The target is a DUF1579 domain-containing protein from Sphingomonas.

Target sequence: MIRPTLRLALLPAALALAAAAHPPEIEQQLAFLAGDWTMAGKESQYRDNCTWFDDRSFIVCDTTDGRPGGHHSVAVLGWSKADGHFTYQQYDNSGRSRTERCYPNDRKGITCLGSLKTDEGFVETRSHIWPTPTGLGISQDRATNGGAFKEVGRVDYIRRR

Starting nanobody, numbered sequentially along the chain: EVQLVESGGGLVQAGGSLRLSCAASGFLYDYTLSTWYRQAPGKEREWVAAINIGGETYYADSVKGRFTISRDNSKNTVYLQMNSLKPEDTAVYYCNVDENLFGTIRFEYWGQGTQVTVSS

This is the structural model for those sequences.
């Protein structure tokens, strides 16, 4: 039996099959998020470590604020075939959780849609994240009680050294 | 738009007490941490105390046992009760509040500061 010949012929096909097992192209639109990030100007305090899970099936981000009592969370971002959009899901160290729907945006990034009911009304959020020459741009808009959306904040991520 | 307004500073003799307030307007739908810092002339800003949304409190060693941080959610206000004040507590005290914009993103707000002067 010519096992070396069959193995060589199967190795190229097996490599092609392994490549075909990668996530669909739509999920690869999250690839810009993969990295070990910090906030510009706060490099000793913040870290957001985003890595692929299970052969690029989805992104997992581990976010920390190093101050005493600081925020610590895990987030999962992936494509939902059933819903036809990306899903963002987070749990934090204060017992809170959040789920948002996310869509590609016109800056080669994603925009995630959320809402929050408060004692004083209803707040809708749009969170934008996109690649920049130096890292990531991140901003949020809010609309209160059906009003106009207004930007409430902007931060810049850079890669950690 | 969000603004933090600090109040309660002033001149006090050593051993005295002051209560600082930090009132927020127009936000705090998703805050995570409220923090007091202080800065003495010619020194870097120093972390003093923090309270998280769950009500857990944290203190710098230099103030532990003398200062108490608290929060009144109905008034959207954070307090710093300062007892047994010492001359070395003299500083401008700043309130800082973090908001969680998008899980992995933090936006922070700062007050303008309130002067605390402790005479010997």
């Amino acid at each position: 039996m010519i096992r070396p010949t069959l193995r060589l012929a199967l190795l190229p096909a097996a490599l092609a099959l392994a490549a075909a097992a990668h996530p669909p192209e739509i999920e690869q639109q999250l690839a810009f998020l993969a990295g070990d990030w910090t906030m510009a100007g706060k490099e000793s305090q913040y870290r957001d470590n985003c890595t692929w899970f299970d052969d690029r099936s989805f992104i997992v981000c581990d976010t920390t604020d190093g101050r005493p009592g600081g925020h610590h969370s895990v987030a999962v971002l992936g494509w939902s075939k059933a819903d036809g959009h990306f899903t963002y899901q987070q749990y934090d160290n204060s017992g809170r959780s959040r789920t948002e729907r996310c869509y590609p945006n016109d800056r080669k990034g994603i925009t995630c849609l959320g809402s929050l009911k408060t004692d004083e009304g209803f707040v809708e959020t749009r969170s934008h994240i996109w690649p920049t020459p130096t890292g990531l741009g991140i901003s949020q808009d809010r609309a209160t009680n059906g009003g106009a959306f207004k930007e409430v904040g902007r931060v810049d991520y850079i890669r950690r050294r | 738009e969000v603004q933090l307004v600090e109040s309660g500073g002033g001149l006090v003799q050593a051993g005295g007490s002051l209560r600082l307030s930090c009132a927020a307007s127009g936000f705090l739908y998703d805050y995570t941490l409220s923090t007091w810092y202080r800065q003495a002339p010619g020194k870097e800003r120093e972390w003093v105390a923090a309270i998280n949304i769950g009500g857990e409190t944290y203190y710098a060693d230099s103030v532990k046992g003398r200062f108490t941080i608290s929060r009144d959610n109905s008034k959207n206000t954070v307090y710093l009760q300062m007892n047994s004040l010492k001359p070395e507590d003299t500083a401008v005290y700043y309130c800082n509040v973090d908001e969680n914009l998008f899980g992995t993103i933090r936006f922070e707000y700062w007050g303008q500061g309130t002067q605390v002067t402790v005479s010997s």

All structures and binding effects described here were computed, not measured.

The first variant made L33I+R106H in the binder. L33, in CDR1, had rested on target G69. R106, in CDR3, had packed on target M39, Y46 and H71 and formed a salt bridge with D65, close to the like-charged R67. Relative to the starting design, the pair strengthened the predicted interaction and became the baseline. I33 kept the G69 contact, while H106 packed on Y46 and H71 without the salt bridge. Relief of repulsion from R67 may have helped, though neither replacement was tested alone.

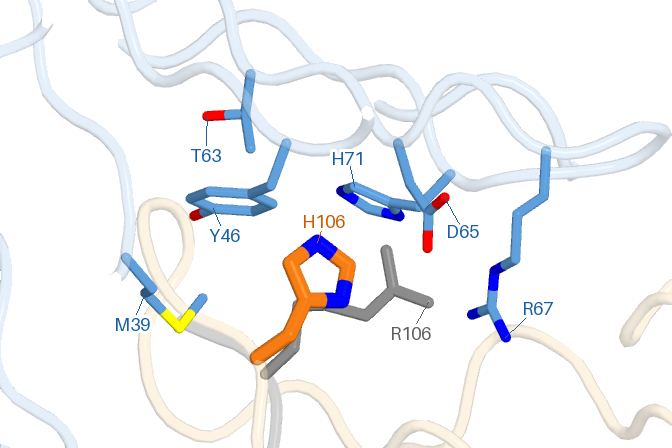
R106H near target Y46, D65, R67 and H71, with the old side chain gray, the new one orange and target residues blue. Dashes in these pictures mark polar contacts in a single prediction; a bond that most other predictions lack is treated as absent in the text.

D30T+I53P changed the binder's CDR1 and CDR2. D30 had formed salt bridges with target R96 and R98, and I53 had grazed S94 and R96. The predicted verdict was worse binding, and the baseline stood. T30 only brushed R96, while P53 packed on S94 and R96. Losing the salt bridges with little in return may have mattered, as may proline's constraint on the loop.

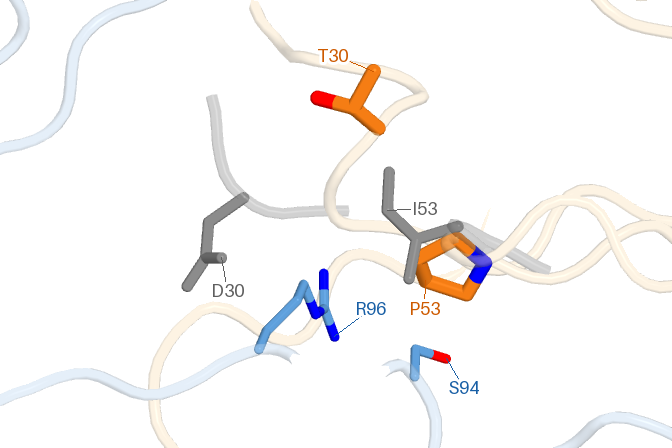
D30T+I53P near target S94 and R96, with the old binder laid onto the new pose.

F107L replaced a CDR3 ring that lay against target G153. This binder was predicted to hold the target about as tightly as the baseline, and was set aside. L107 covered the same glycine, suggesting that the contact did not need an aromatic ring.

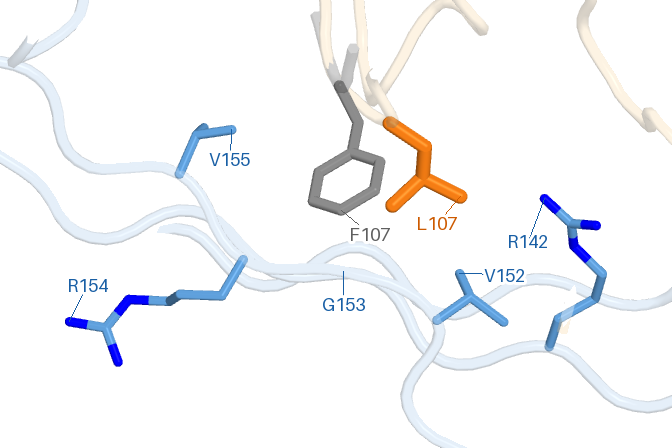
F107L beside target V152, G153 and R154.

I105L altered a CDR3 residue that packed on target I138. Introduced into the baseline, it produced no net change in predicted binding and was not kept. L105 reached S139 and V155 as well as I138, but the broader contact brought no evident gain.

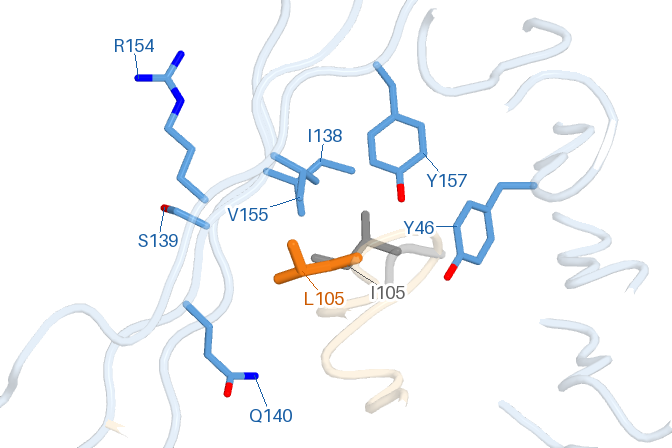
I105L among target I138, S139, Q140 and V155.

T32Y enlarged a CDR1 residue that sat against target H71. With it swapped in, the binder was expected to bind much like the baseline, which stayed. Y32 packed on target G70, H71 and S94 and hydrogen-bonded to N93. There was apparently room for a ring, though the added contacts did not explain the flat result.

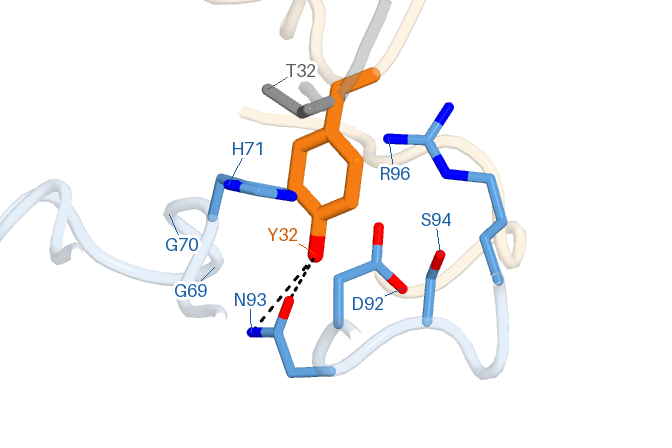
T32Y near target G70, H71, N93 and S94.

E99I+G103S changed two CDR3 positions. Binder E99 had formed a salt bridge with target R142, and the backbone of G103 had hydrogen-bonded to target Y88. Computationally, this variant bound far less favorably than the baseline and was dropped. I99 made no lasting contact, whereas S103 hydrogen-bonded to Y88 and packed on Y88 and Q90. Binder D30 also lost its salt bridge with target R96. The lost charge pairs were a plausible cause, but the two replacements could not be judged separately.

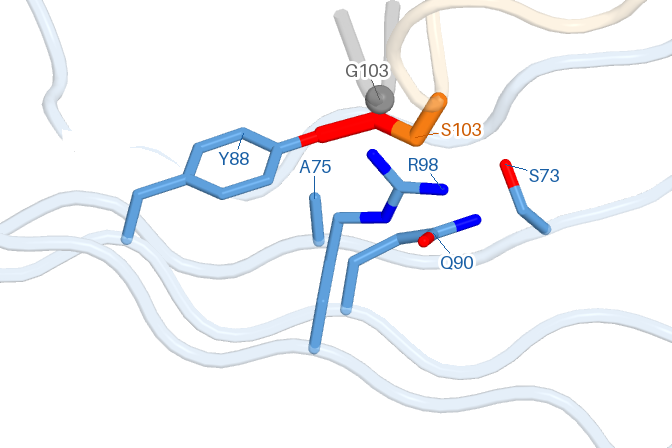
G103S near target Y88 and Q90.

D30Y+F107L replaced the binder aspartate paired with target R96 and R98, along with the ring on target G153. Relative to the baseline, it made the modelled interaction neither stronger nor weaker, and was not adopted. Y30 packed on target R98 and L116, and L107 stayed on G153. The salt bridges at position 30 thus seemed dispensable, perhaps because tyrosine supplied packing that threonine had not.

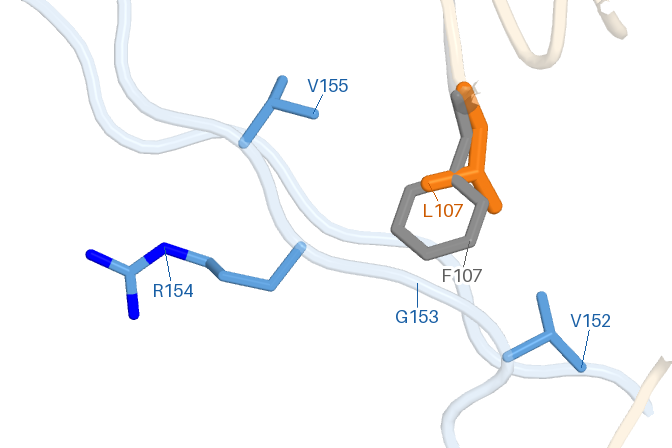
F107L against target G153, with V152, R154 and V155 nearby.

In Y58F+T104I, the binder's CDR2 tyrosine had lain on target P68 and G69, while T104 in CDR3 had packed on target D48 and hydrogen-bonded through its backbone to Y157. Predicted binding held steady, leaving the baseline in place. Both new residues kept those contacts, so neither hydroxyl appeared essential.

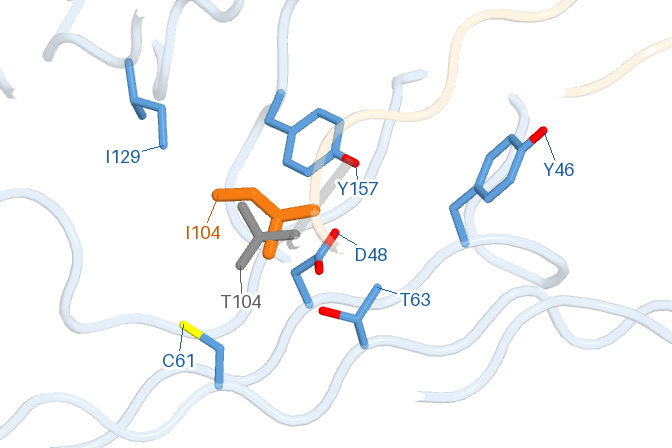
T104I near target D48, T63 and Y157.

I105L+F107L combined the earlier replacements of the binder residues on target I138 and G153. The variant was predicted to bind more tightly and became the baseline. L105 now packed on target I138, S139, Q140, G153, R154 and V155, while L107 remained on G153. Binder E108 gained a hydrogen bond to target Y46. So did binder D98, and binder N100 gained one to target Q90, but those bonds had also appeared in neutral variants. Since neither leucine helped alone, the smaller residue at 107 may have let L105 settle more fully against the target's strands.

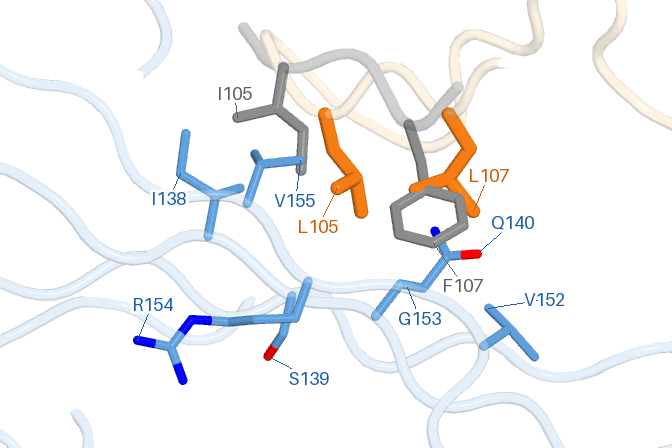
I105L+F107L along target I138, S139, Q140, G153, R154 and V155.

H106V replaced the binder histidine lying against target Y46 and H71. It produced a large loss in predicted binding and was rejected. V106 packed on M39 and Y46 but no longer on H71, and binder E108 lost a salt bridge with target R67. Arginine and histidine had both reached H71, so valine was probably too short to span this site.

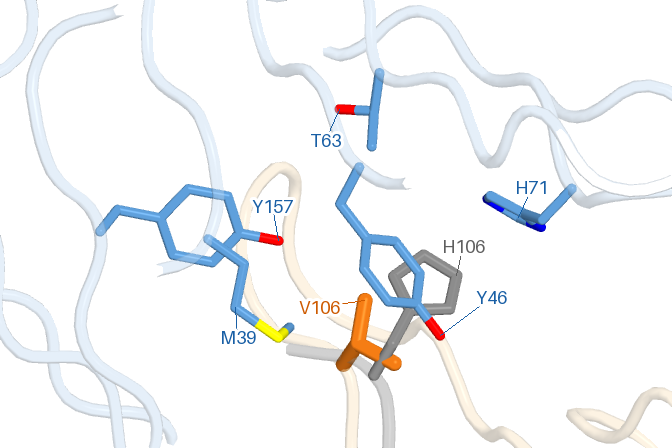
H106V among target M39, Y46 and H71.

A50L+D98F came next. Binder A50, in CDR2, had only skimmed target P68. D98, in CDR3, had hydrogen-bonded to target Y46 and formed a salt bridge with R67, close to the like-charged D65. With both swapped in, the binder came out far weaker in the prediction, and the baseline held. L50 grazed P68 and G69, F98 made only glancing contact with Y46, D65 and R67, and binder Y29 came off target L116 and T118. Trading polar bonds for a poorly seated ring was a likely cost, although A50L may have contributed.

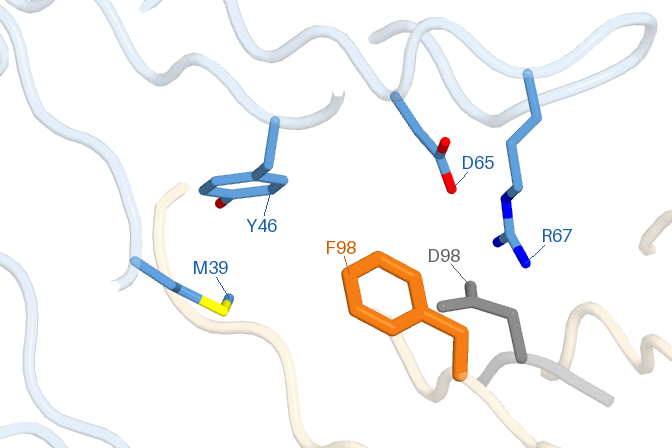
D98F near target Y46, D65 and R67.

Y58W+N100K changed the binder ring on target P68 and G69 and the CDR3 asparagine that packed on target H71 and hydrogen-bonded to Q90. Computationally, it bound unfavorably compared with the baseline and was not kept. W58 retained its contacts, while K100 kept H71 but lost the Q90 bond. Binder Y37, in the framework, also lost its hydrogen bond to target R67. A positive charge near target R96 and R98 may have been unwelcome, or the larger ring may have shifted the binder.

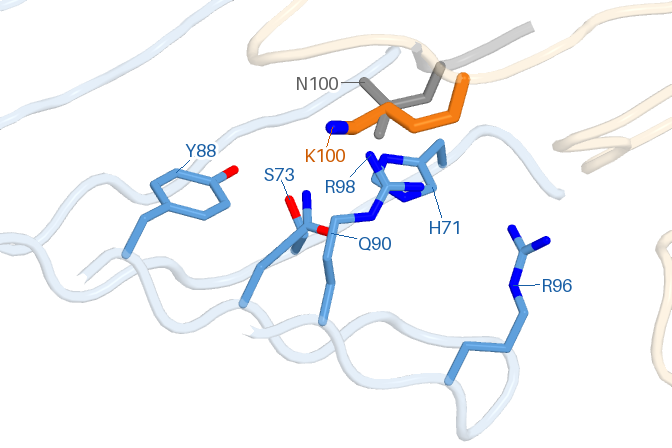
K100 of the N100K replacement near target H71, Q90, R96 and R98.

G103H added a side chain where the binder's backbone had hydrogen-bonded to target Y88 and Q90. Relative to the baseline, it strengthened the predicted interaction and was carried forward. H103 kept both backbone bonds, added hydrogen bonds to target D48 and Y88, and packed on D48, C61, Y88 and I129. Histidine likely filled space that glycine left empty while pairing with its polar lining. Serine had not reached D48, although E99I obscured its own effect. Binder N100 lost its Q90 bond here too, suggesting that this bond was not essential.

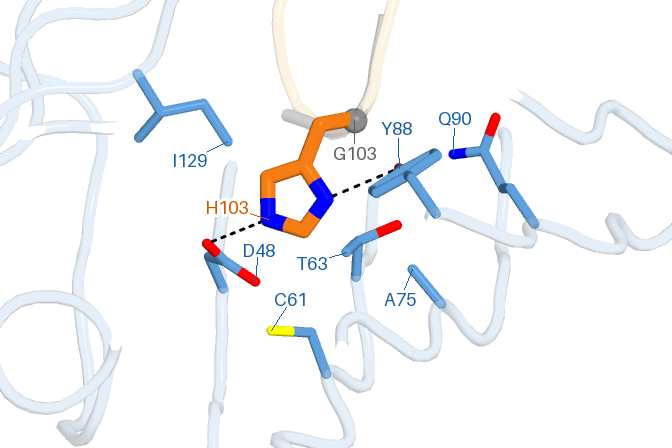
G103H among target D48, C61, Y88, Q90 and I129.

D98I removed the binder carboxylate that bonded to target Y46 and R67 and sat near D65. The computed verdict was worse binding, so the baseline stayed. I98 merely packed on R67, and binder H103, L107 and E108 lost contacts with target Q90, G153 and Y46, respectively. As with phenylalanine, the aspartate's polar bonds seemed worth more than any relief from D65, and they may have helped position CDR3.

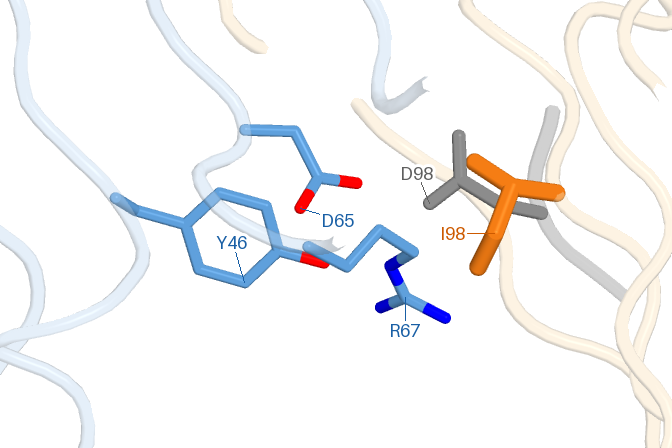
D98I beside target Y46, D65 and R67.

In T35S+E108Q, binder T35 had lightly touched target R67, while E108 had formed a salt bridge with target K42 and both packed on and hydrogen-bonded to Y46. The variant was predicted to bind far more loosely and was discarded. S35 had no stable contact, Q108 only brushed Q45, Y46 and R67, and binder Y29 lost its hold on target L116, T118 and D119. The missing charge at 108 was the likelier cause, though it was not isolated.

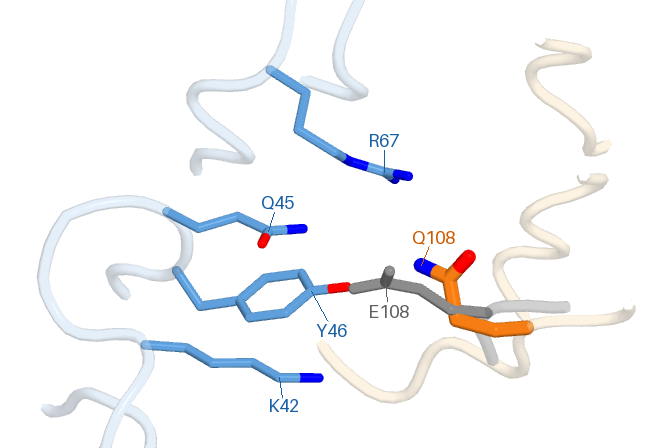
E108Q near target K42, Q45, Y46 and R67.

The best design carried L33I+G103H+I105L+R106H+F107L. It was predicted to bind far better than the start, with a confidently modelled interface.

Final sequence: EVQLVESGGGLVQAGGSLRLSCAASGFLYDYTISTWYRQAPGKEREWVAAINIGGETYYADSVKGRFTISRDNSKNTVYLQMNSLKPEDTAVYYCNVDENLFHTLHLEYWGQGTQVTVSS

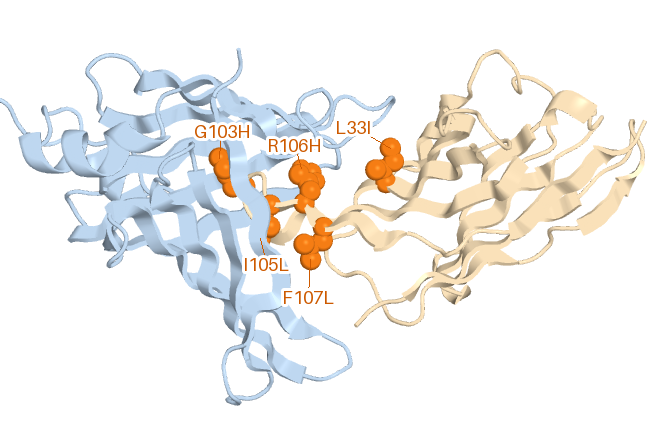
The final complex, with the target pale blue, the binder pale orange and side chains that differ from the start as orange spheres.

The predictions favored an interface carried mainly by CDR3. They favored histidine at binder position 103, bonding to target D48 and Y88, and leucines together at 105 and 107 against the strands around S139 and G153. Position 106 suited a histidine spanning target Y46 and H71. Acidic residues were preferred at 98, facing target R67 and Y46, and probably at 108, facing K42 and Y46. Binder F102, packed on target Y88, C112, S127 and I129, was never varied, nor were the contacts of Y29, Y37 and W47. Positions 30, 32, 58 and 104 tolerated some change without predicted gain. The clearest things to avoid were hydrophobic residues at 98 and a short side chain at 106. Removing the charge at 99 or 108, lysine at 100 and proline at 53 also warranted caution, though each was seen only alongside another replacement.